# A helical minibinder on the N-terminal helix and neighboring strands of a bacterial cytidine deaminase

## The covered surface

The surface covered by the binder was a shallow, mixed patch on a bacterial cytidine deaminase, an enzyme that converts cytidine to uridine. One side of the patch was the target's first helix, which offered greasy side chains beside lysines. The other side was a stretch of strand and loop near the far end of the chain, where small residues and isoleucines lay next to more positive charge. The binder was a 65-residue minibinder that met this patch mainly with two of its helices, helix 2 and helix 4.

Target sequence: MEKQYIKLLNAAKEAAENSYSPYSKFAVGAAVLTKKGKIYKGANIENASYSLTSCAERNALYNAVSDGAKDIAAVAVWTRRGETFPCGACRQVILELAANADVIVNKKSGGIIIINIADLLPCAFTK

Starting binder sequence: GVRERYRGMKPEDIAFDILVRLFEQPEVNDATIEASANDLRELGFSEEQVDEFVEDVRLLLARSQ

Computed backbone of the complex, before any changes:
């Protein structure tokens, strides 16, 4: 389990390289792990009209579901700053598509944090 | 060496890459953890930073009982 979660978070780090974030300058990578062991990546893609911005977690989840994945076990999120938890909109998407998933985020120290989506508190946009 | 591998990288990226490499190994045990800790020391990480890394690894291993 821990080996898979480290691998997943590294995939999320790789995905962040494909971020389109010219407005915030804040790259986010995400990766989704299915129970069958398949990994799907996503990066945040911003738009000048912020309602059209798509978060990394959403893009990774939509890639997985569009490819036919049914059993999502974990969602990893990587940022350079670390400790970046899904925002309210992205949490809602995770709850919809992966209701029992573990959420994995990198620490600023280089370690990891694992929290089940059911235990994750709402992320305020004022952060 | 290890210095050349991480030239130009930020400390948080270095620490995470060392974690990734540790867990890519066939086994994670006291010997492989100490080797990773020594890599961090060679790269200039403080003993407090090395201790945090080692504790994070041991907590991860404890979760998998």
């Amino acid at each position: 389990m821990e080996k898979q979660y480290i691998k997943l978070l590294n995939a999320a780090k790789e995905a962040a390289e494909n971020s389109y974030s010219p407005y915030s300058k804040f790259a986010v990578g995400a990766a989704v792990l299915t129970k069958k062991g398949k990994i799907y990546k996503g990066a945040n893609i911003e738009n000048a009209s912020y309602s059209l911005t798509s978060c990394a977690e959403r893009n990774a989840l939509y890639n997985a579901v569009s490819d036919g994945a049914k059993d999502i076990a974990a969602v990893a999120v990587w940022t350079r700053r670390g400790e970046t938890f899904p925002c309210g909109a992205c949490r809602q998407v995770i709850l919809e598509l992966a209701a029992n998933a573990d959420v994995i985020v990198n620490k600023k120290s280089g370690g990891i944090i694992i929290i089940n989506i059911a235990d994750l508190l709402p992320c305020a946009f004022t952060k | 060496g290890v210095r050349e591998r991480y030239r130009g990288m930020k400390p948080e990226d270095i620490a995470f890459d060392i974690l990734v490499r540790l867990f890519e190994q066939p086994e994670v045990n006291d010997a492989t953890i100490e080797a990773s800790a020594n890599d961090l020391r060679e790269l200039g990480f403080s003993e407090e930073q090395v201790d945090e890394f080692v504790e994070d690894v041991r907590l991860l291993l404890a979760r998998s009982q």

Nothing here was measured in a laboratory: the structures were predicted by a model, and each effect was judged from that model's own scoring of the interface.

In the starting design, helix 2 of the binder lay along the target's first helix. Binder F16 sat against target L9, N10, K13 and G110, while L19, V20 and F23 covered the area around I6, with F23 also reaching E2 and K3. Binder D13 formed a salt bridge with target R80. On helix 4, binder E52 and D56 both paired with target K107, L60 rested on I112, and R63 lay against I114. In the loop after helix 2, the backbone of binder Q25 hydrogen-bonded to target K3. One feature looked awkward: binder K10 sat close to target R80, positive beside positive.

Each variant below was compared with the parent, meaning the best-ranked design up to that point.

## Helix 2 and the loop that follows it

The first variant carried E27Q, a mutation in the loop after helix 2. It ranked about level with the parent, which was kept. Neither the original glutamate nor the new glutamine held a steady contact with the target, so swapping a charged side chain for a neutral one of similar size probably had little at the interface to act on.

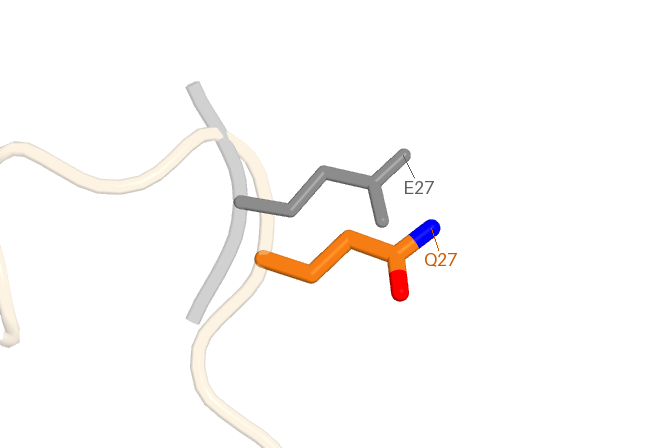
Close-up of E27Q, with the old side chain in gray and the new one in orange; target residues are blue in these views, but none lies close enough to be drawn here. Throughout, dashed lines are the polar contacts of just the one model drawn; the text counts only contacts that most of the models share.

The next variant, L19I, changed a helix 2 residue facing the target's first helix. It ranked lower than the parent and was not carried forward. Leucine at this position had rested against target I6; for the isoleucine, the model offered no placement that could be trusted. The two side chains are equally greasy and equal in size, so the difference in shape, with isoleucine branching nearer the backbone, may have mattered.

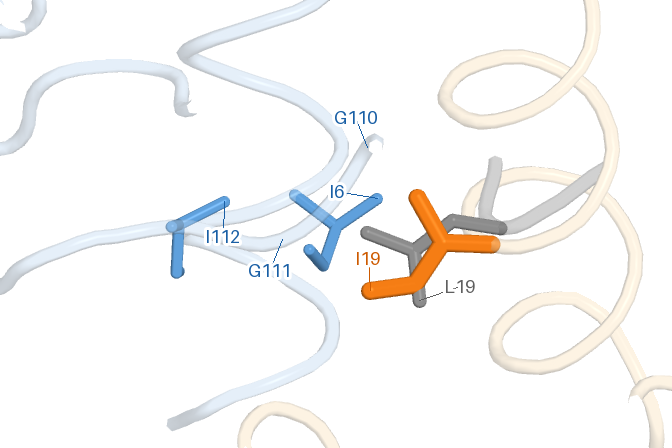
Close-up of L19I, with target residues I6, G110, G111 and I112.

E12D came next, near the start of helix 2. This variant ranked about the same as the parent, which again stayed in place. The glutamate had made only light contact with target R80, K108 and G110, whereas the shorter aspartate settled against K108. Both side chains are acidic and both lay near positive target residues, which may be why the exchange was close to neutral.

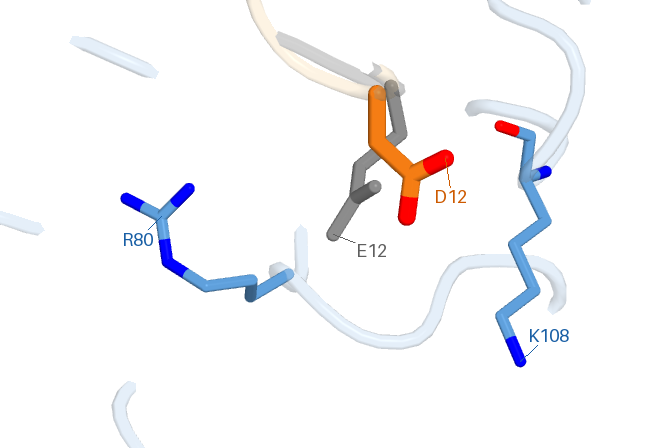
Close-up of E12D, with target residues R80 and K108.

## Helix 4 beside the strand and the target's N-terminus

Two mutations on helix 4, L59A and R63I, were then made together. The pair was predicted to strengthen binding and became the new parent. Residue 59 had no steady contact with the target before or after. At position 63, the arginine had lain against target I114, and the isoleucine that replaced it touched both I114 and M1. A greasy side chain plausibly suits these two greasy neighbors better than a charged one, although the two mutations were never tested apart.

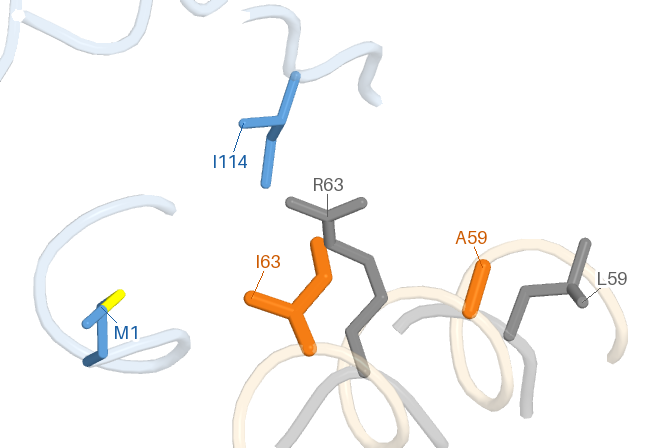
Close-up of R63I and L59A, with target residues M1 and I114.

L61E followed, also on helix 4. It was predicted to weaken binding, and the parent was retained. The leucine had only grazed target E2, and the glutamate had no reliable predicted position. Putting an acid near an acidic target residue may have been unfavorable in this setting.

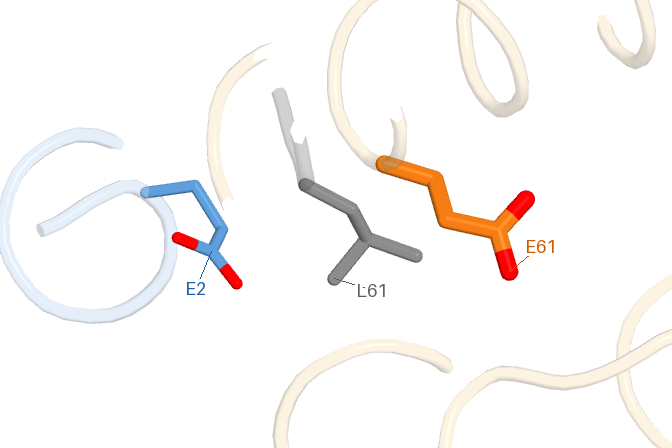
Close-up of L61E, with target residue E2.

A triple variant then combined V20L on helix 2 with L60F and L61Q on helix 4. It ranked lower than the parent and was set aside. With leucine at position 20, contact with target I6 remained but contact with N10 was lost. Phenylalanine at position 60 kept the leucine's neighbors, E2, I6, I112 and I114, and added Y5, while residue 61 still only brushed E2. Binder F16 also picked up a contact with I6. More contacts did not bring a better rank, and the contacts do not show which of the three mutations was responsible.

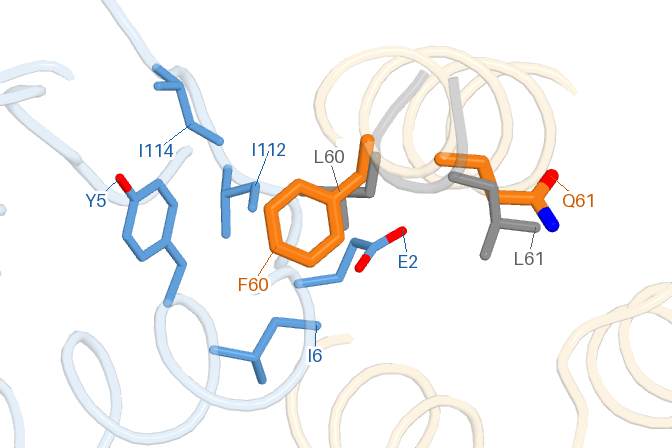
Close-up of L60F and L61Q, with target residues E2, Y5, I6, I112 and I114.

## Helix 2 between R80 and the glycine strand

The next variant joined G1S at the binder's first residue, A15F on helix 2 and E48D on helix 4. It ranked far higher than its parent and replaced it. Residues 1 and 48 made no steady contact with the target in either form. Alanine 15 had only just met target S109 and G110, while phenylalanine lay firmly over S109, G110 and G111. Binder I63 also gained a contact with Y5. A large aromatic ring plausibly covers small residues such as these glycines far better than a methyl group can, but because the three mutations came together, the gain cannot be assigned to A15F with certainty.

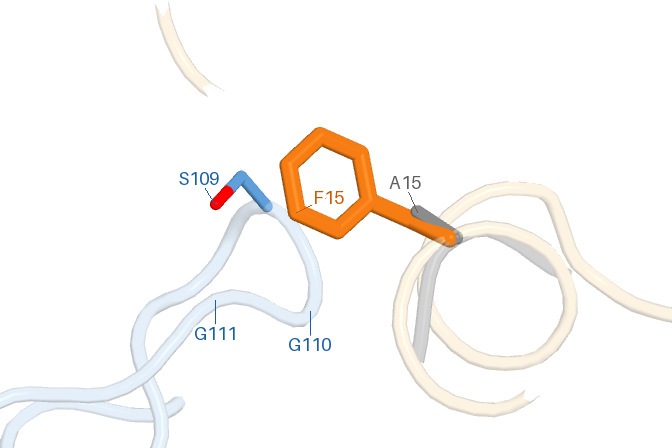
Close-up of A15F, with target residues S109, G110 and G111.

F16M altered the neighboring residue on helix 2. This variant was predicted to bind worse, so the parent held. Methionine touched the same four target residues as phenylalanine had, L9, N10, K13 and G110, so the contacts alone do not account for the drop. The loss of the aromatic ring is one possible reason.

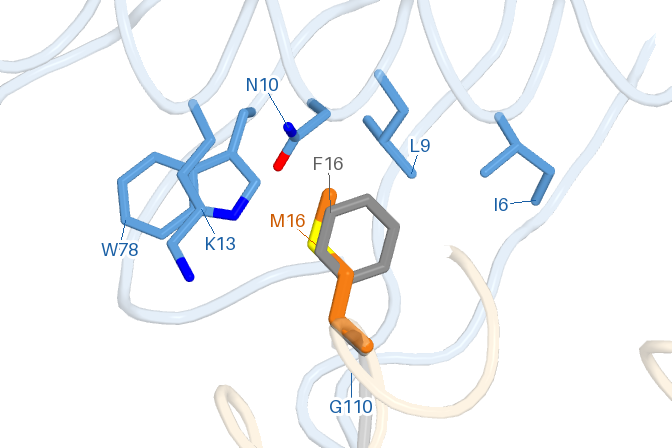
Close-up of F16M, with target residues I6, L9, N10, K13, W78 and G110.

Another triple variant carried F15L and F16V on helix 2 and D56Y on helix 4. It ranked far lower than the parent and was dropped. In the parent, F15 covered target S109, G110 and G111, F16 covered L9, N10, K13 and G110, and D56 held a salt bridge with K107. None of the three replacements had a dependable predicted pose. The variant gave up two aromatic rings and one negative charge at once, and any of these losses could have contributed.

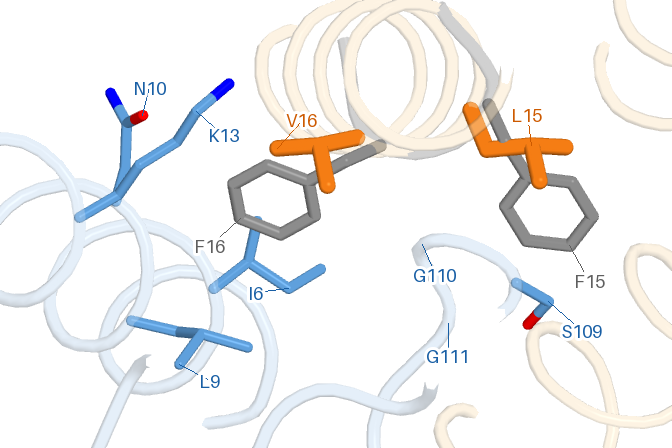
Close-up of F16V and F15L, with the variant laid onto the earlier design's pose and target residues I6, L9, N10, K13, S109, G110 and G111.

D13Y was tested alone, near the start of helix 2. Its predicted binding was far worse than the parent's, and the parent was kept. Aspartate 13 had by then formed salt bridges with both target K13 and target R80, and the tyrosine could not be placed with any confidence. Tyrosine carries no negative charge to offer these two positive residues, which probably explains much of the fall.

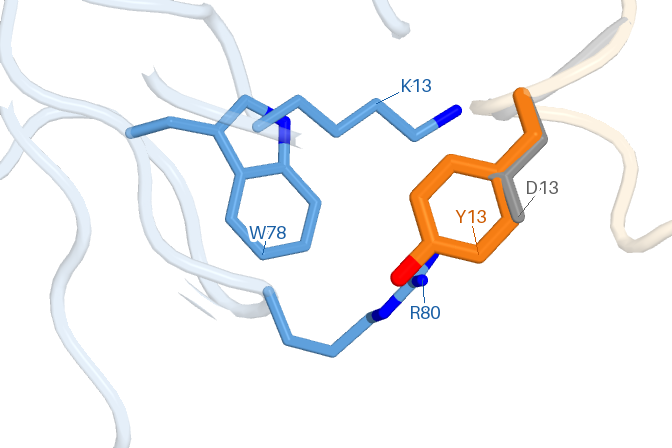
Close-up of D13Y, with the variant laid onto the earlier design's pose and target residues K13, W78 and R80.

F15M returned to the residue above the glycines. It ranked lower than the parent, which stayed in place. Methionine still lay against target S109 and G110 but no longer against G111. A flexible, non-aromatic chain may cover this flat stretch less completely than a ring.

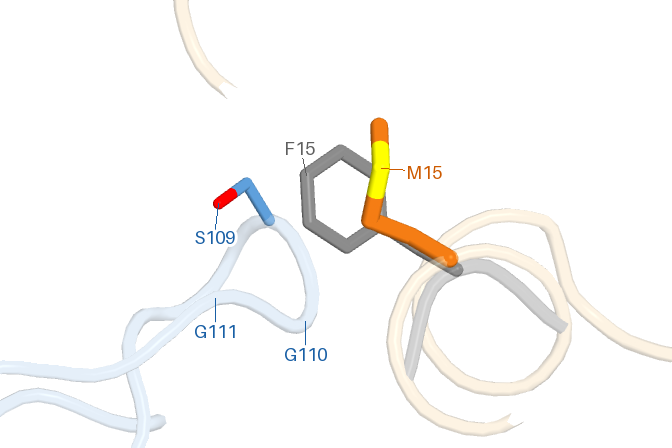
Close-up of F15M, with target residues S109, G110 and G111.

The next variant combined F16I and F23W on helix 2 with D56N on helix 4. It was predicted to bind far worse and was not carried forward. Phenylalanine 16 had touched L9, N10, K13 and G110, phenylalanine 23 had touched E2, K3 and I6, and D56 had paired with K107; none of the new side chains received a trustworthy pose. Asparagine is close to aspartate in size but lacks its charge, so a lost salt bridge may be part of the cause, though the three effects cannot be separated.

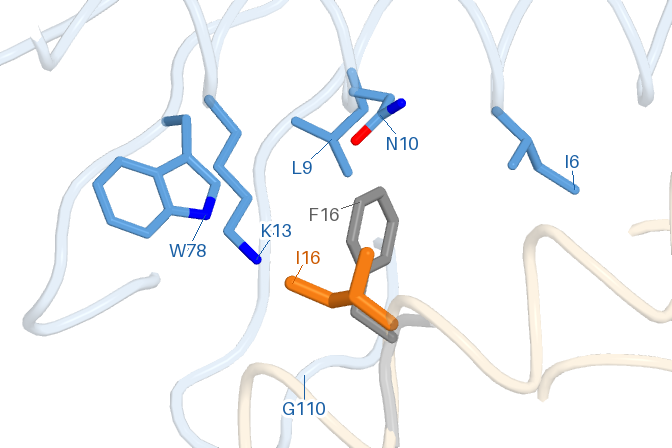
Close-up of F16I, with the variant laid onto the earlier design's pose and target residues I6, L9, N10, K13, W78 and G110.

## Both helices around the target's first residues

F23S changed a single residue toward the end of helix 2. It ranked higher than the parent and became the new one. Phenylalanine 23 had lain against target E2, K3 and I6; the serine kept K3 and I6 only. Elsewhere, binder V28 and L60 both came to rest on target M1, and L60 exchanged its side-chain contact with E2 for a hydrogen bond between the two backbones. The smaller side chain may have left room for the target's first residues to settle against the binder.

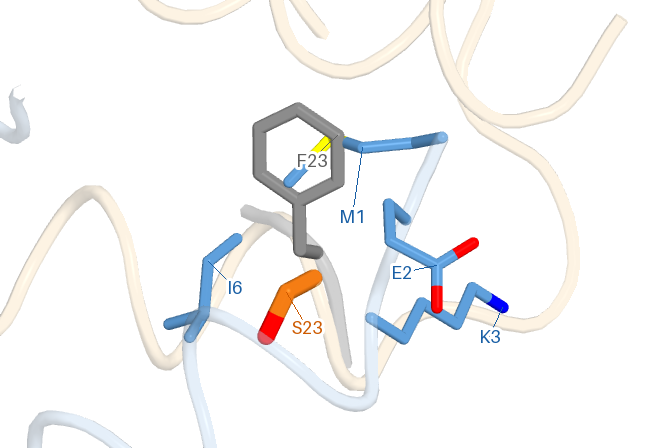
Close-up of F23S, with target residues M1, E2, K3 and I6.

D13Y then appeared again, this time with I63V on helix 4. The pair ranked far lower than the parent and was rejected. The aspartate had again bridged target K13 and R80, and I63 had touched E2 and I114; neither replacement was placed reliably. Since D13Y alone had already caused a fall of this size, the lost charge is a sufficient explanation, and the effect of I63V remains unknown.

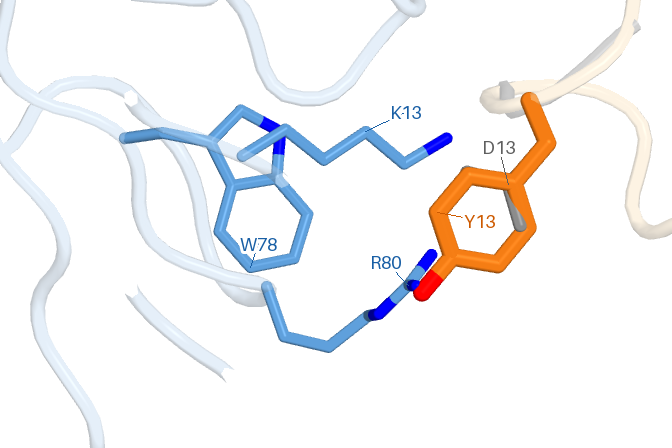
Close-up of D13Y, with the variant laid onto the earlier design's pose and target residues K13, W78 and R80.

L61E, tried earlier on a different parent, was made once more on helix 4. Here it was predicted to strengthen binding, and it was carried forward. In this parent, residue 61 rested on target M1 rather than grazing E2, and the glutamate rested on M1 as well. The listed contact was therefore unchanged and does not explain the gain. What the comparison does show is that the effect of this mutation depended on the surrounding design.

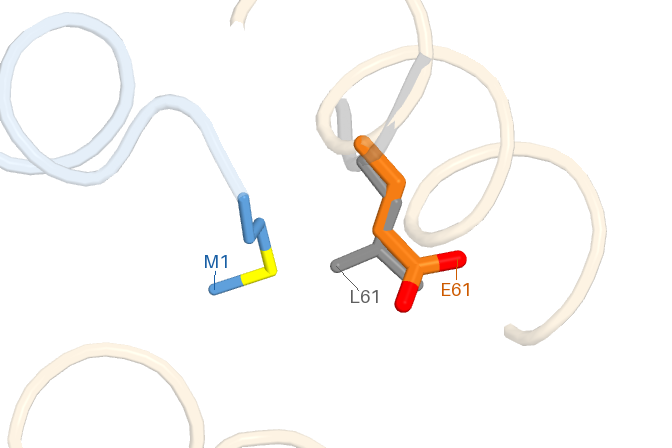
Close-up of L61E, with target residue M1.

A further triple variant placed F15Y and L22N on helix 2 and V28H in the loop beyond it. It ranked far lower than the parent, which was retained. Phenylalanine 15 had covered S109, G110 and G111, L22 had lightly met M1, and V28 had rested on M1; the model gave no firm position for any replacement. All three mutations brought polar groups to greasy positions, a plausible common fault, but their shares cannot be divided.

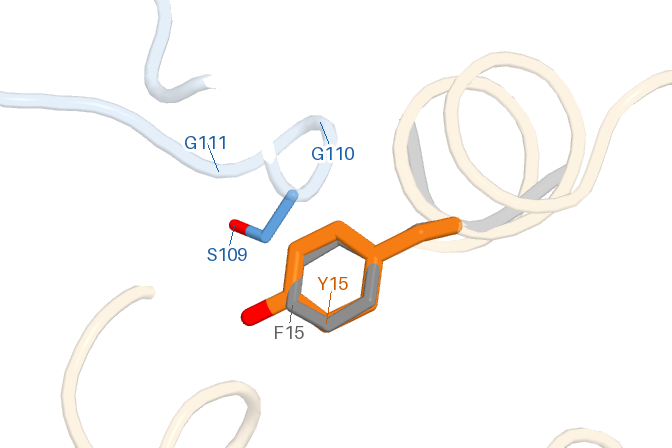
Close-up of F15Y, with the variant laid onto the earlier design's pose and target residues S109, G110 and G111.

## The assembled interface

The best-ranked design overall was the parent produced by the second L61E variant. It carried G1S, A15F, F23S, E48D, L59A, L61E and R63I, and ranked far higher than the starting design.

Final binder sequence: SVRERYRGMKPEDIFFDILVRLSEQPEVNDATIEASANDLRELGFSEDQVDEFVEDVRALEAISQ

In its predicted complex, binder E12 and D13 both paired with target R80, and D13 also paired with K13. Binder E52 and D56 held K107, with E52 hydrogen-bonding to S109 and the D56 side chain to the backbone of I112. Binder L60 sat among M1, I6, I112 and I114, and I63 touched E2, Y5 and I114. The side chain of binder S64 hydrogen-bonded to the backbone of M1.

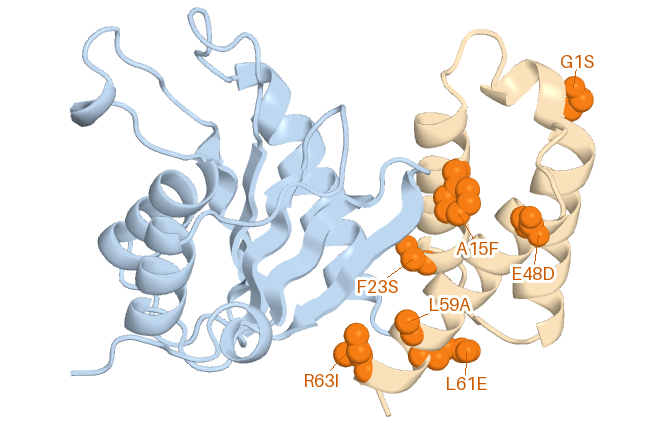
The whole final complex, with the target in pale blue, the binder in pale orange and the side chains that differ from the start as orange spheres.

## What this target wants from a binder

The predictions favor negative charge opposite the target's lysines and arginine. Position 13 gave the clearest case: aspartate faced K13 and R80, and its loss alone was predicted to be very costly. Aspartate at 56, facing K107, appears to follow the same rule, but it was replaced only alongside other mutations. Binder K10 still sat near R80 with a like charge and was never varied.

They also favor phenylalanine at 15, over S109 to G111, and at 16, over L9, N10, K13 and G110. Methionine alone ranked lower at each; the other replacements came in combinations that ranked far lower.

Around I6, leucine at 19 was preferred to isoleucine, and serine at 23 to phenylalanine, so greater bulk was not always better. Near M1 and I114, isoleucine at 63 looked better suited than arginine, with the doubt that L59A came with it. Glutamate at 61 was favored only in the later design.

The changes to avoid, on these predictions, are removing acids that face K13, R80 or K107, trimming the aromatic pair at 15 and 16, and assuming that a mutation judged in one parent will behave the same way in another.